# Designing a minibinder against deoxyuridine 5'-triphosphate nucleotidohydrolase

The target is deoxyuridine 5'-triphosphate nucleotidohydrolase.

Target sequence: MKIKIVKNNPFKLPEYETKGSAGVDLQANVESPVVLKPMERHLVPTGLFIEIPEGYEAQVRARSGLAIKHGISLVNGIGTIDSDYRGEIKVILINLGEKDFTINSGDRIAQMVFIKHEQADFELVEELNETERGAGGFGHTGV

Starting binder sequence: VLRRPSPEERAEFNRVFRLFQRAVAEARARGFPDDDDEPPLPADAPIELYLQRAAEGRFSIQAFMQWAYRRYFLRQ

Here is the predicted structure of the unmutated complex.
């Protein structure tokens, strides 16, 4: 699908590594290196602005290499970009690891995936059908 | 709400993180890819389940990190 993009950084446009890649890398656009100490978080700008077609969203996910090597994660797991968002794409990173991690401009800090979604039309009922699992999942007892 | 783990929780996370790092390295050496679509196990699930999945050639770095985040770094 076609995504309109405004780029306010010196990097090339995001590209898929292979035809089978689920997402593109997002690069940090910072004026100077940012040192992220254990348990510190930082809002990292990318210099990118996108127009997502209606019926789609973008999800910003932790980059697996940073996660497994350094314990870097996104705050609250996965970020969602709705189709009507026009602000700069920013990534909130947290260092869950034991050592300082330095973010340099141009570093690939997150992955962005485009996903088709549906909006629900809720039908209010008094009872739900029984299943073999019943209320055992993340139903009304989960967070 | 993000929380700071206790010293005991931090030590446990550091230990399980290193175990998971080793399991992933071994699975990758055998040619198994990361499966980003695998959902995280519940926060009370033992790390051994993630190690078993990796040994069987099934692992998700994102699922492990989400599990760890909920277990060690989020307030209940």
């Amino acid at each position: 699908m076609k995504i309109k993009i405004v780029k306010n950084n010196p990097f090339k446009l995001p590209e898929y590594e292979t035809k089978g890649s689920a997402g593109v890398d997002l690069q940090a656009n910072v004026e100077s290196p940012v040192v992220l100490k254990p348990m510190e978080r930082h809002l990292v700008p990318t210099g990118l602005f996108i127009e997502i077609p209606e019926g789609y969203e973008a999800q910003v996910r932790a980059r697996s290499g940073l996660a497994i090597k350094h314990g870097i994660s996104l705050v609250n797991g996965i970020g969602t970009i709705d189709s009507d968002y026009r602000g700069e794409i920013k990534v909130i990173l947290i260092n869950l690891g034991e050592k300082d991690f330095t973010i340099n401009s141009g570093d690939r800090i997150a992955q962005m995936v485009f996903i088709k979604h549906e909006q629900a039309d809720f039908e209010l009922v008094e009872e739900l059908n029984e299943t073999e699992r019943g209320a055992g999942g993340f139903g009304h007892t989960g967070v | 709400v993000l929380r700071r783990p206790s010293p005991e929780e931090r030590a446990e996370f550091n230990r399980v993180f290193r175990l998971f790092q080793r399991a992933v390295a071994e699975a990758r050496a055998r040619g198994f890819p990361d499966d980003d679509d695998e959902p995280p196990l519940p926060a009370d699930a033992p790390i051994e389940l993630y190690l078993q999945r990796a040994a069987e050639g099934r692992f998700s770095i994102q699922a492990f990190m989400q599990w760890a985040y909920r277990r060690y770094f989020l307030r209940q």

All structures and binding effects here are computed predictions, not measurements.

## 1. F32A/P33R/D34N

Q: Binder loop residues F32 and P33 make no steady target contact, while D34 grazes target S64. What does F32A/P33R/D34N do to binding?

A: Predicted binding is about the same, and the starting design remains the incumbent. A32 and R33 make no steady contact either, and N34 still grazes S64, although binder Y69 loses its packing against target N76. The loop probably tolerates these substitutions because it contributes little direct contact.

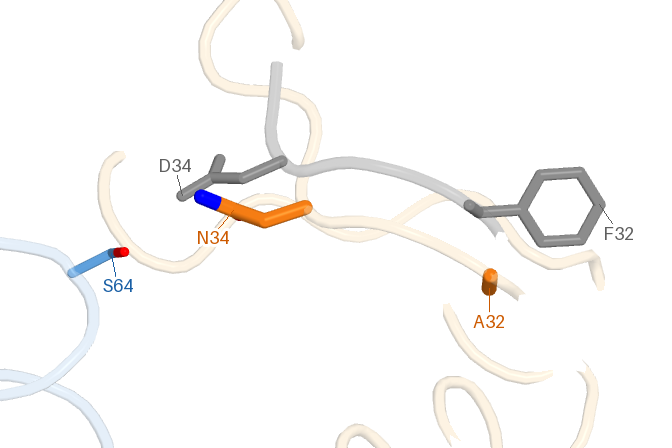
D34N and F32A near target S64, with old side chains in gray, new ones in orange and target residues in blue. Dashes in these pictures mark polar contacts in a single prediction; only those that persist from model to model count as bonds in the text.

## 2. R10M/M65F

Q: R10, in the binder's first helix, hydrogen-bonds to the backbone of target L96. M65, in its third helix, packs against target A67 and G71. What is the binding outcome of R10M/M65F?

A: A predicted reduction. F65 keeps the old contacts and adds L96, but M10 only brushes L96, and methionine cannot replace arginine's hydrogen bond. Binder L2 also loses target I94, and binder Y69 loses target N76. The added packing may not cover these losses.

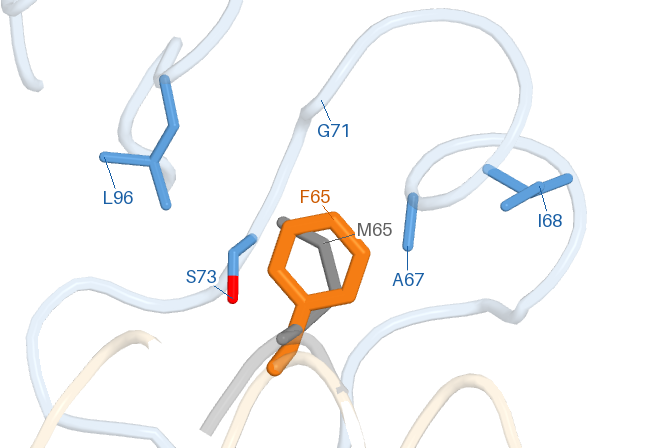
M65F beside target A67, I68, G71, S73 and L96.

## 3. F17Q/M65I

Q: Binder F17, in the first helix, rests on target I68 and G71, while binder M65 lies against target A67 and G71. Is F17Q/M65I worth pursuing?

A: No, it is predicted to bind far worse, with no reliable placement on the target. Glycine has no side chain, so G71 offers a surface that a flat ring or flexible methionine can cover. Polar glutamine and short, branched isoleucine may both suit it poorly.

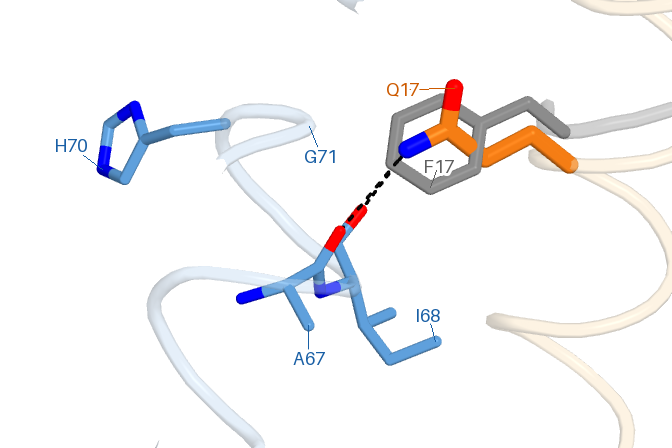
F17Q with target A67, I68, H70 and G71.

## 4. R10Y/F17L/Y69L

Q: Binder R10 bonds to the target L96 backbone, and binder F17 covers target I68 and G71. Y69, in the binder's third helix, packs against target V75, N76 and L96 and hydrogen-bonds to the N76 backbone. Would you agree that R10Y/F17L/Y69L beats the incumbent?

A: Disagree; it is predicted to bind worse. Y10 bonds to the backbone of target L96 and G97 and packs against M39 and E98, and binder L2 gains target V75. However, both new leucines barely reach the target, and binder N14 loses its hydrogen bond to E98. Shrinking both aromatic residues together may leave the interface underfilled.

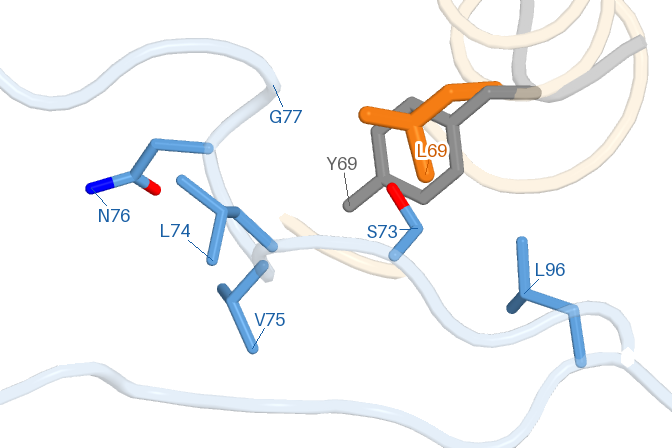
Y69L facing target S73 through G77 and L96.

## 5. M65Y/Y69F/F73L

Q: Along the binder's third helix, M65 touches target A67 and G71, Y69 touches target V75, N76 and L96, and F73 touches target M39 and L96. How does M65Y/Y69F/F73L affect binding?

A: It impairs predicted binding, and the binder's placement becomes uncertain. Tyrosine may be too bulky at 65, or leucine too small at 73, but with a whole helix face altered the cause cannot be isolated.

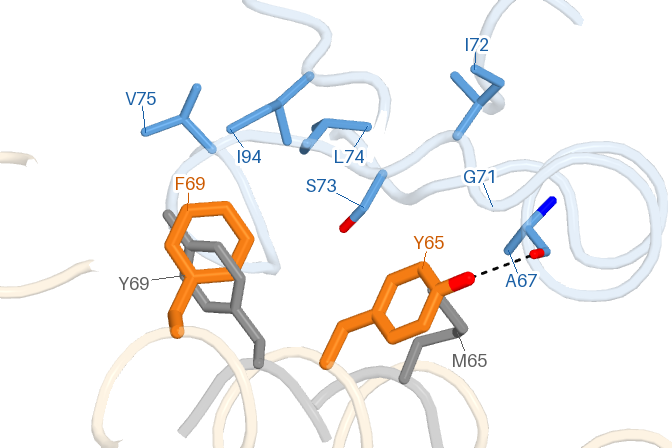
Y69F and M65Y near target A67, G71 through V75, and I94.

## 6. F13Y/F17Y/D34N

Q: In the binder, first-helix F13 packs against target L96, F17 against target I68 and G71, and D34 skims target S64. What outcome follows from F13Y/F17Y/D34N?

A: A large predicted reduction, with no dependable bound structure. D34N was tolerated in mutant 1, so suspicion falls on the tyrosines. Each adds a hydroxyl, which can be costly in a tight, nonpolar contact unless it finds a hydrogen-bond partner.

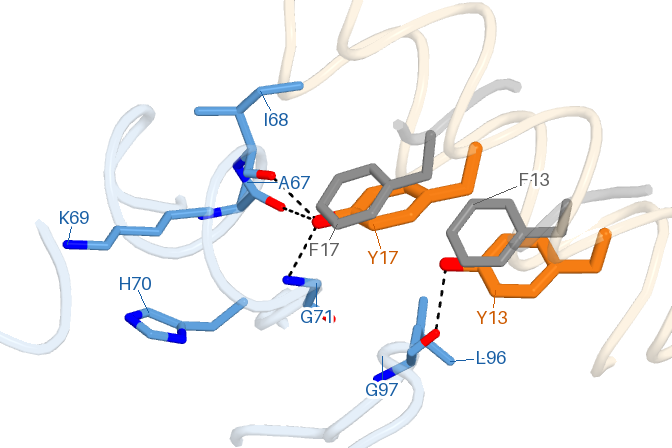
F17Y and F13Y with target A67 through G71, L96 and G97.

## 7. L2Y/F13S/Q62H

Q: L2, in the binder's N-terminal loop, lies against target R41 and I94. Binder F13 meets target L96, and Q62, in the binder's third helix, meets target R61. Is L2Y/F13S/Q62H worth taking further?

A: No, predicted binding is much weaker, and no trustworthy pose emerges. Serine is too small and polar to cover L96 as phenylalanine does, a plausible cause, though the other substitutions may contribute.

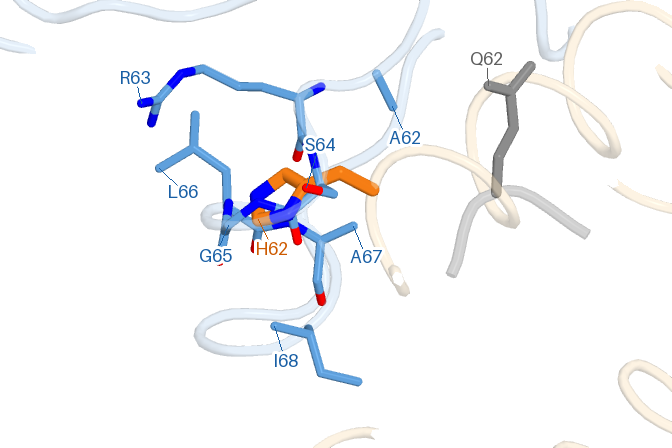
Q62H near target A62 through I68, with the mutant laid onto the incumbent's pose.

## 8. P5D/V24R/D34L

Q: Binder loop residue P5 sits on target M39, first-helix V24 sits on target I68, and D34 lightly touches target S64. The claim is that P5D/V24R/D34L improves on the incumbent. Agree or disagree?

A: Disagree; it is expected to bind far worse, and its position on the target is unresolved. Aspartate and arginine put charges where compact nonpolar residues met hydrophobic side chains. Stripping water from those charges would probably be expensive.

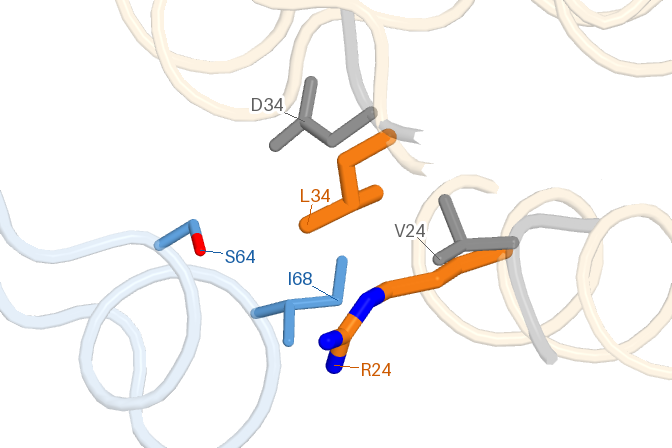
V24R and D34L near target S64 and I68, with the mutant superimposed on the incumbent's pose.

## 9. R10N/Q66I

Q: Binder R10 donates a hydrogen bond to the target L96 backbone, and third-helix Q66 just reaches target I78. What does R10N/Q66I do to binding?

A: It sharply impairs predicted binding, leaving no convincing pose. Asparagine can donate hydrogen bonds, but it may be too short to reach that backbone. Branched isoleucine could also fit the helix less well than glutamine.

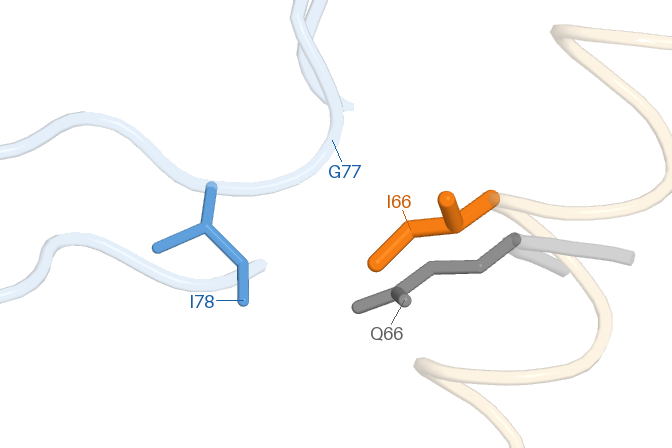
Q66I beside target G77 and I78.

## 10. F17S/Y69L

Q: Binder F17 covers target I68 and G71, while binder Y69 contacts target V75, N76 and L96. What is the binding outcome of F17S/Y69L?

A: A steep predicted drop, with no settled binding arrangement. Serine at 17 removes even more nonpolar surface than leucine did in mutant 4, which also carried Y69L. That may explain the larger loss, although the mutants differ at position 10 too.

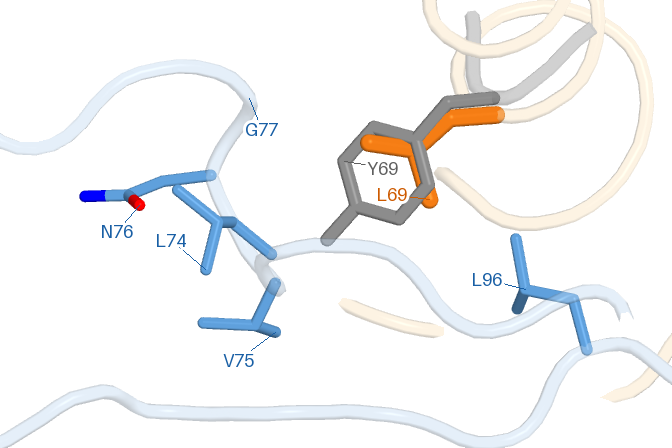
Y69L with target L74 through G77 and L96.

## 11. N14L/Q62L/Y69L

Q: Binder N14, in the first helix, packs against and hydrogen-bonds to target E98. Binder Q62 touches target R61, and binder Y69 spans target V75, N76 and L96. Is N14L/Q62L/Y69L worth pursuing?

A: Yes, it is predicted to bind better, and it becomes the incumbent. L14 still packs against E98, L62 adds target A62 to R61, and L69 packs only against L96. Binder R10 gains packing on target M39 and a hydrogen bond to the target G97 backbone.

The hydrogen bonds from 14 and 69 are evidently dispensable here, perhaps because leucines favor helices and shed water easily. Both earlier mutants with Y69L also replaced F17, which may be why they fared differently.

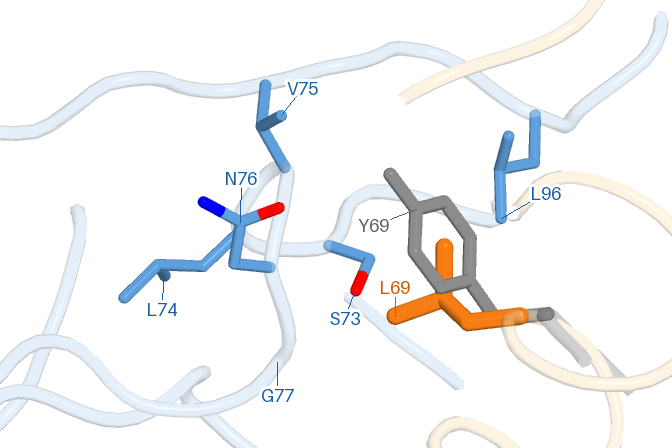
Y69L alongside target S73 through G77 and L96.

## 12. F17W/Q21W/L62F

Q: Binder F17 rests on target I68 and G71. One turn along, Q21 packs against I68 and hydrogen-bonds to its backbone, while binder L62 meets target R61 and A62. Would you agree that F17W/Q21W/L62F is the better binder?

A: Disagree; it is predicted to bind far worse and cannot be placed with confidence. All three side chains grow, and neighboring tryptophans may overcrowd I68. Extra hydrophobic bulk helps only where there is room for it.

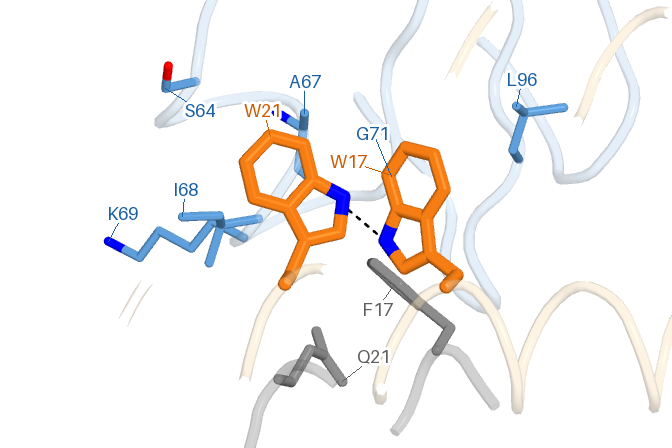
F17W and Q21W near target S64, A67, I68, K69, G71 and L96.

## 13. D34N/I47P

Q: Binder D34 grazes target S64, and I47, in the binder's second helix, has no steady target contact. How does D34N/I47P affect binding?

A: It enhances predicted binding, and both substitutions join the incumbent. N34 still only grazes S64 and P47 makes no steady contact, so the contacts do not explain the gain. An effect on the binder's own fold is possible.

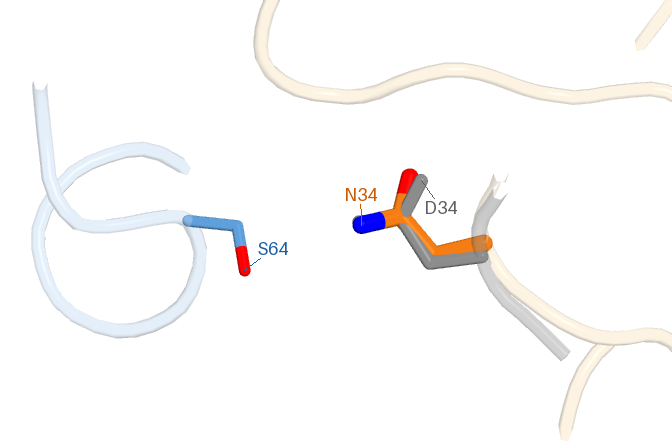
D34N next to target S64.

## 14. L2V/F13Y/L69I

Q: In the incumbent, L2 packs against target R41, V75 and I94, while F13 and L69 both meet target L96. What outcome follows from L2V/F13Y/L69I?

A: A predicted reduction. V2 retains only V75. I69 and Y13 both keep L96, and Y13 gains a hydrogen bond to its backbone, but binder R10 loses its own bond there. The tyrosine may simply displace arginine, while the shorter valine gives up useful packing.

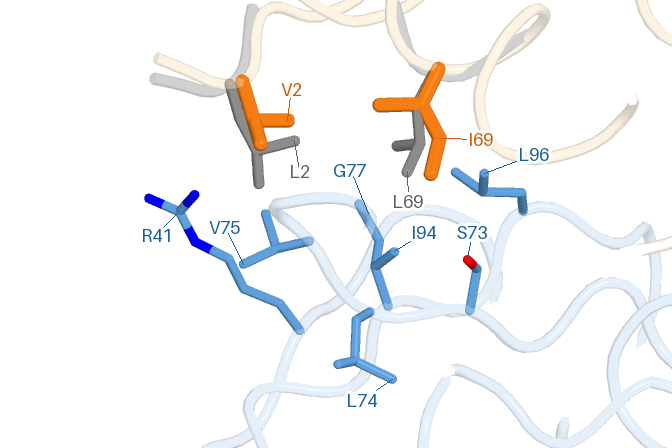
L69I and L2V with target R41, S73 through V75, I94 and L96.

## 15. P42L/R53V/R58S

Q: Binder loop residue P42 touches F138 and V143 near the target's C-terminus. Binder R53, in the second helix, and R58, in the following loop, make no steady target contact. Is P42L/R53V/R58S worth taking further?

A: No, it is predicted to bind far worse, and the pose shifts. None of the new residues holds a target contact, and binder D37 loses a salt bridge to target R61. Binder M65 trades target A67 for S73 and L96, while binder I61 picks up A67. The proline and arginines may help maintain the shape that presents the binding helices.

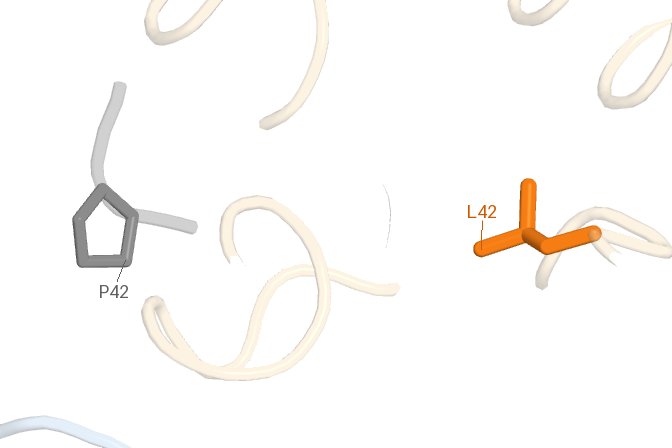
P42L, with the old binder laid onto the new pose and no target residue close enough to draw.

## 16. L2F/D44S/A63G

Q: Binder L2 lies against target R41, V75 and I94. Binder loop residue D44 and third-helix A63 have no steady target contact. The claim is that L2F/D44S/A63G beats the incumbent. Agree or disagree?

A: Agree, it is predicted to bind better, and all three substitutions carry forward. F2 keeps leucine's partners and adds target M39, while S44 and G63 make no steady contact. A broad, nonpolar ring plausibly fills this patch better, though the other substitutions could act through the fold.

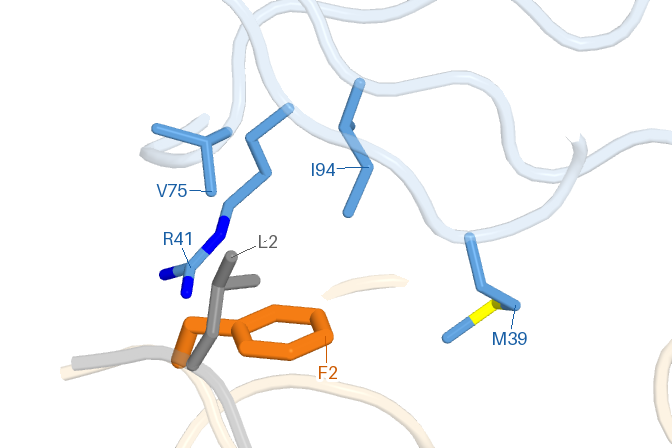
L2F against target M39, R41, V75 and I94.

## 17. R10Q/F17L/L41A

Q: Binder R10 packs against target M39 and bonds to the backbone of target L96 and G97. Binder F17 covers target I68 and G71, and binder loop residue L41 has no steady target contact. What does R10Q/F17L/L41A do to binding?

A: It greatly impairs predicted binding. Q10 keeps M39 but loses the backbone bonds, and neither L17 nor A41 holds a contact. Binder L14 gains target G97, and binder N34 and D36 hydrogen-bond to target S64 as binder L62 leaves it. These gains apparently cannot replace arginine's reach and phenylalanine's coverage.

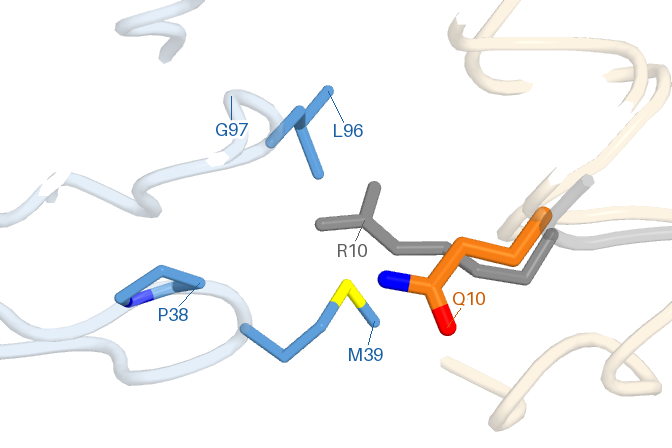
R10Q near target P38, M39, L96 and G97.

## 18. I61S/L74F

Q: Binder I61, in the third helix, packs against target S64 and I68, and binder loop residue L74 skims target V75. What is the binding outcome of I61S/L74F?

A: A predicted reduction. F74 packs against target N76 and binder P42 gains target F138, but S61 retains only S64. Binder Q21 also loses its packing on I68, and binder F2 loses target M39. Serine probably leaves a gap in the hydrophobic cluster around I68.

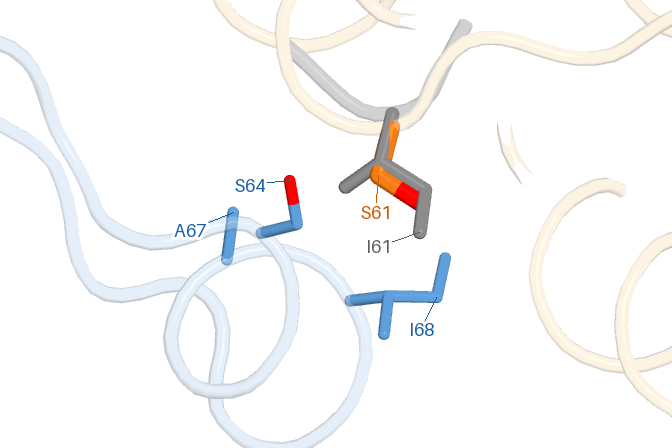
I61S with target S64, A67 and I68.

## The best design and what the target wants

The best design is mutant 16, which carries L2F/N14L/D34N/D44S/I47P/Q62L/A63G/Y69L. It is predicted to bind far better than the starting design, with a confidently modelled interface.

Final binder sequence: VFRRPSPEERAEFLRVFRLFQRAVAEARARGFPNDDDEPPLPASAPPELYLQRAAEGRFSILGFMQWALRRYFLRQ

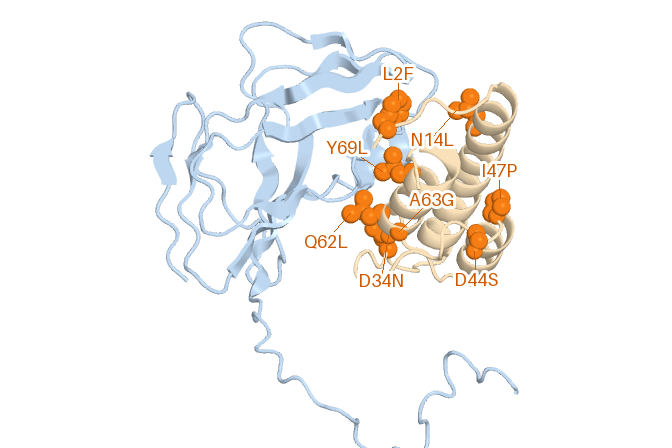
The final complex, with the target in pale blue, the binder in pale orange and side chains that differ from the start as orange spheres.

The predictions favor close nonpolar packing on two target patches. Around target A67, I68 and G71, the binder uses F17, F20, V24, I61 and M65, with Q21 bonding to the I68 backbone. Around target M39, V75, I94 and L96, it uses F2, P5, F13, L69 and F73. Leucines also suit binder positions 14, against target E98, and 62, against target A62 and S64.

Polar contacts appear to need reach. Binder R10 extends to the backbone of target L96 and G97, and binder R18 forms a salt bridge with target E98.

Every mutant replacing binder R10, F13, F17 or M65 has weaker predicted binding, though substitutions always come in groups, so individual blame is inferred. The predictions favor keeping those residues and avoiding charges, small polar side chains or excess bulk in the hydrophobic patches. They also favor care away from the interface, where substitutions accompany both gains and large losses.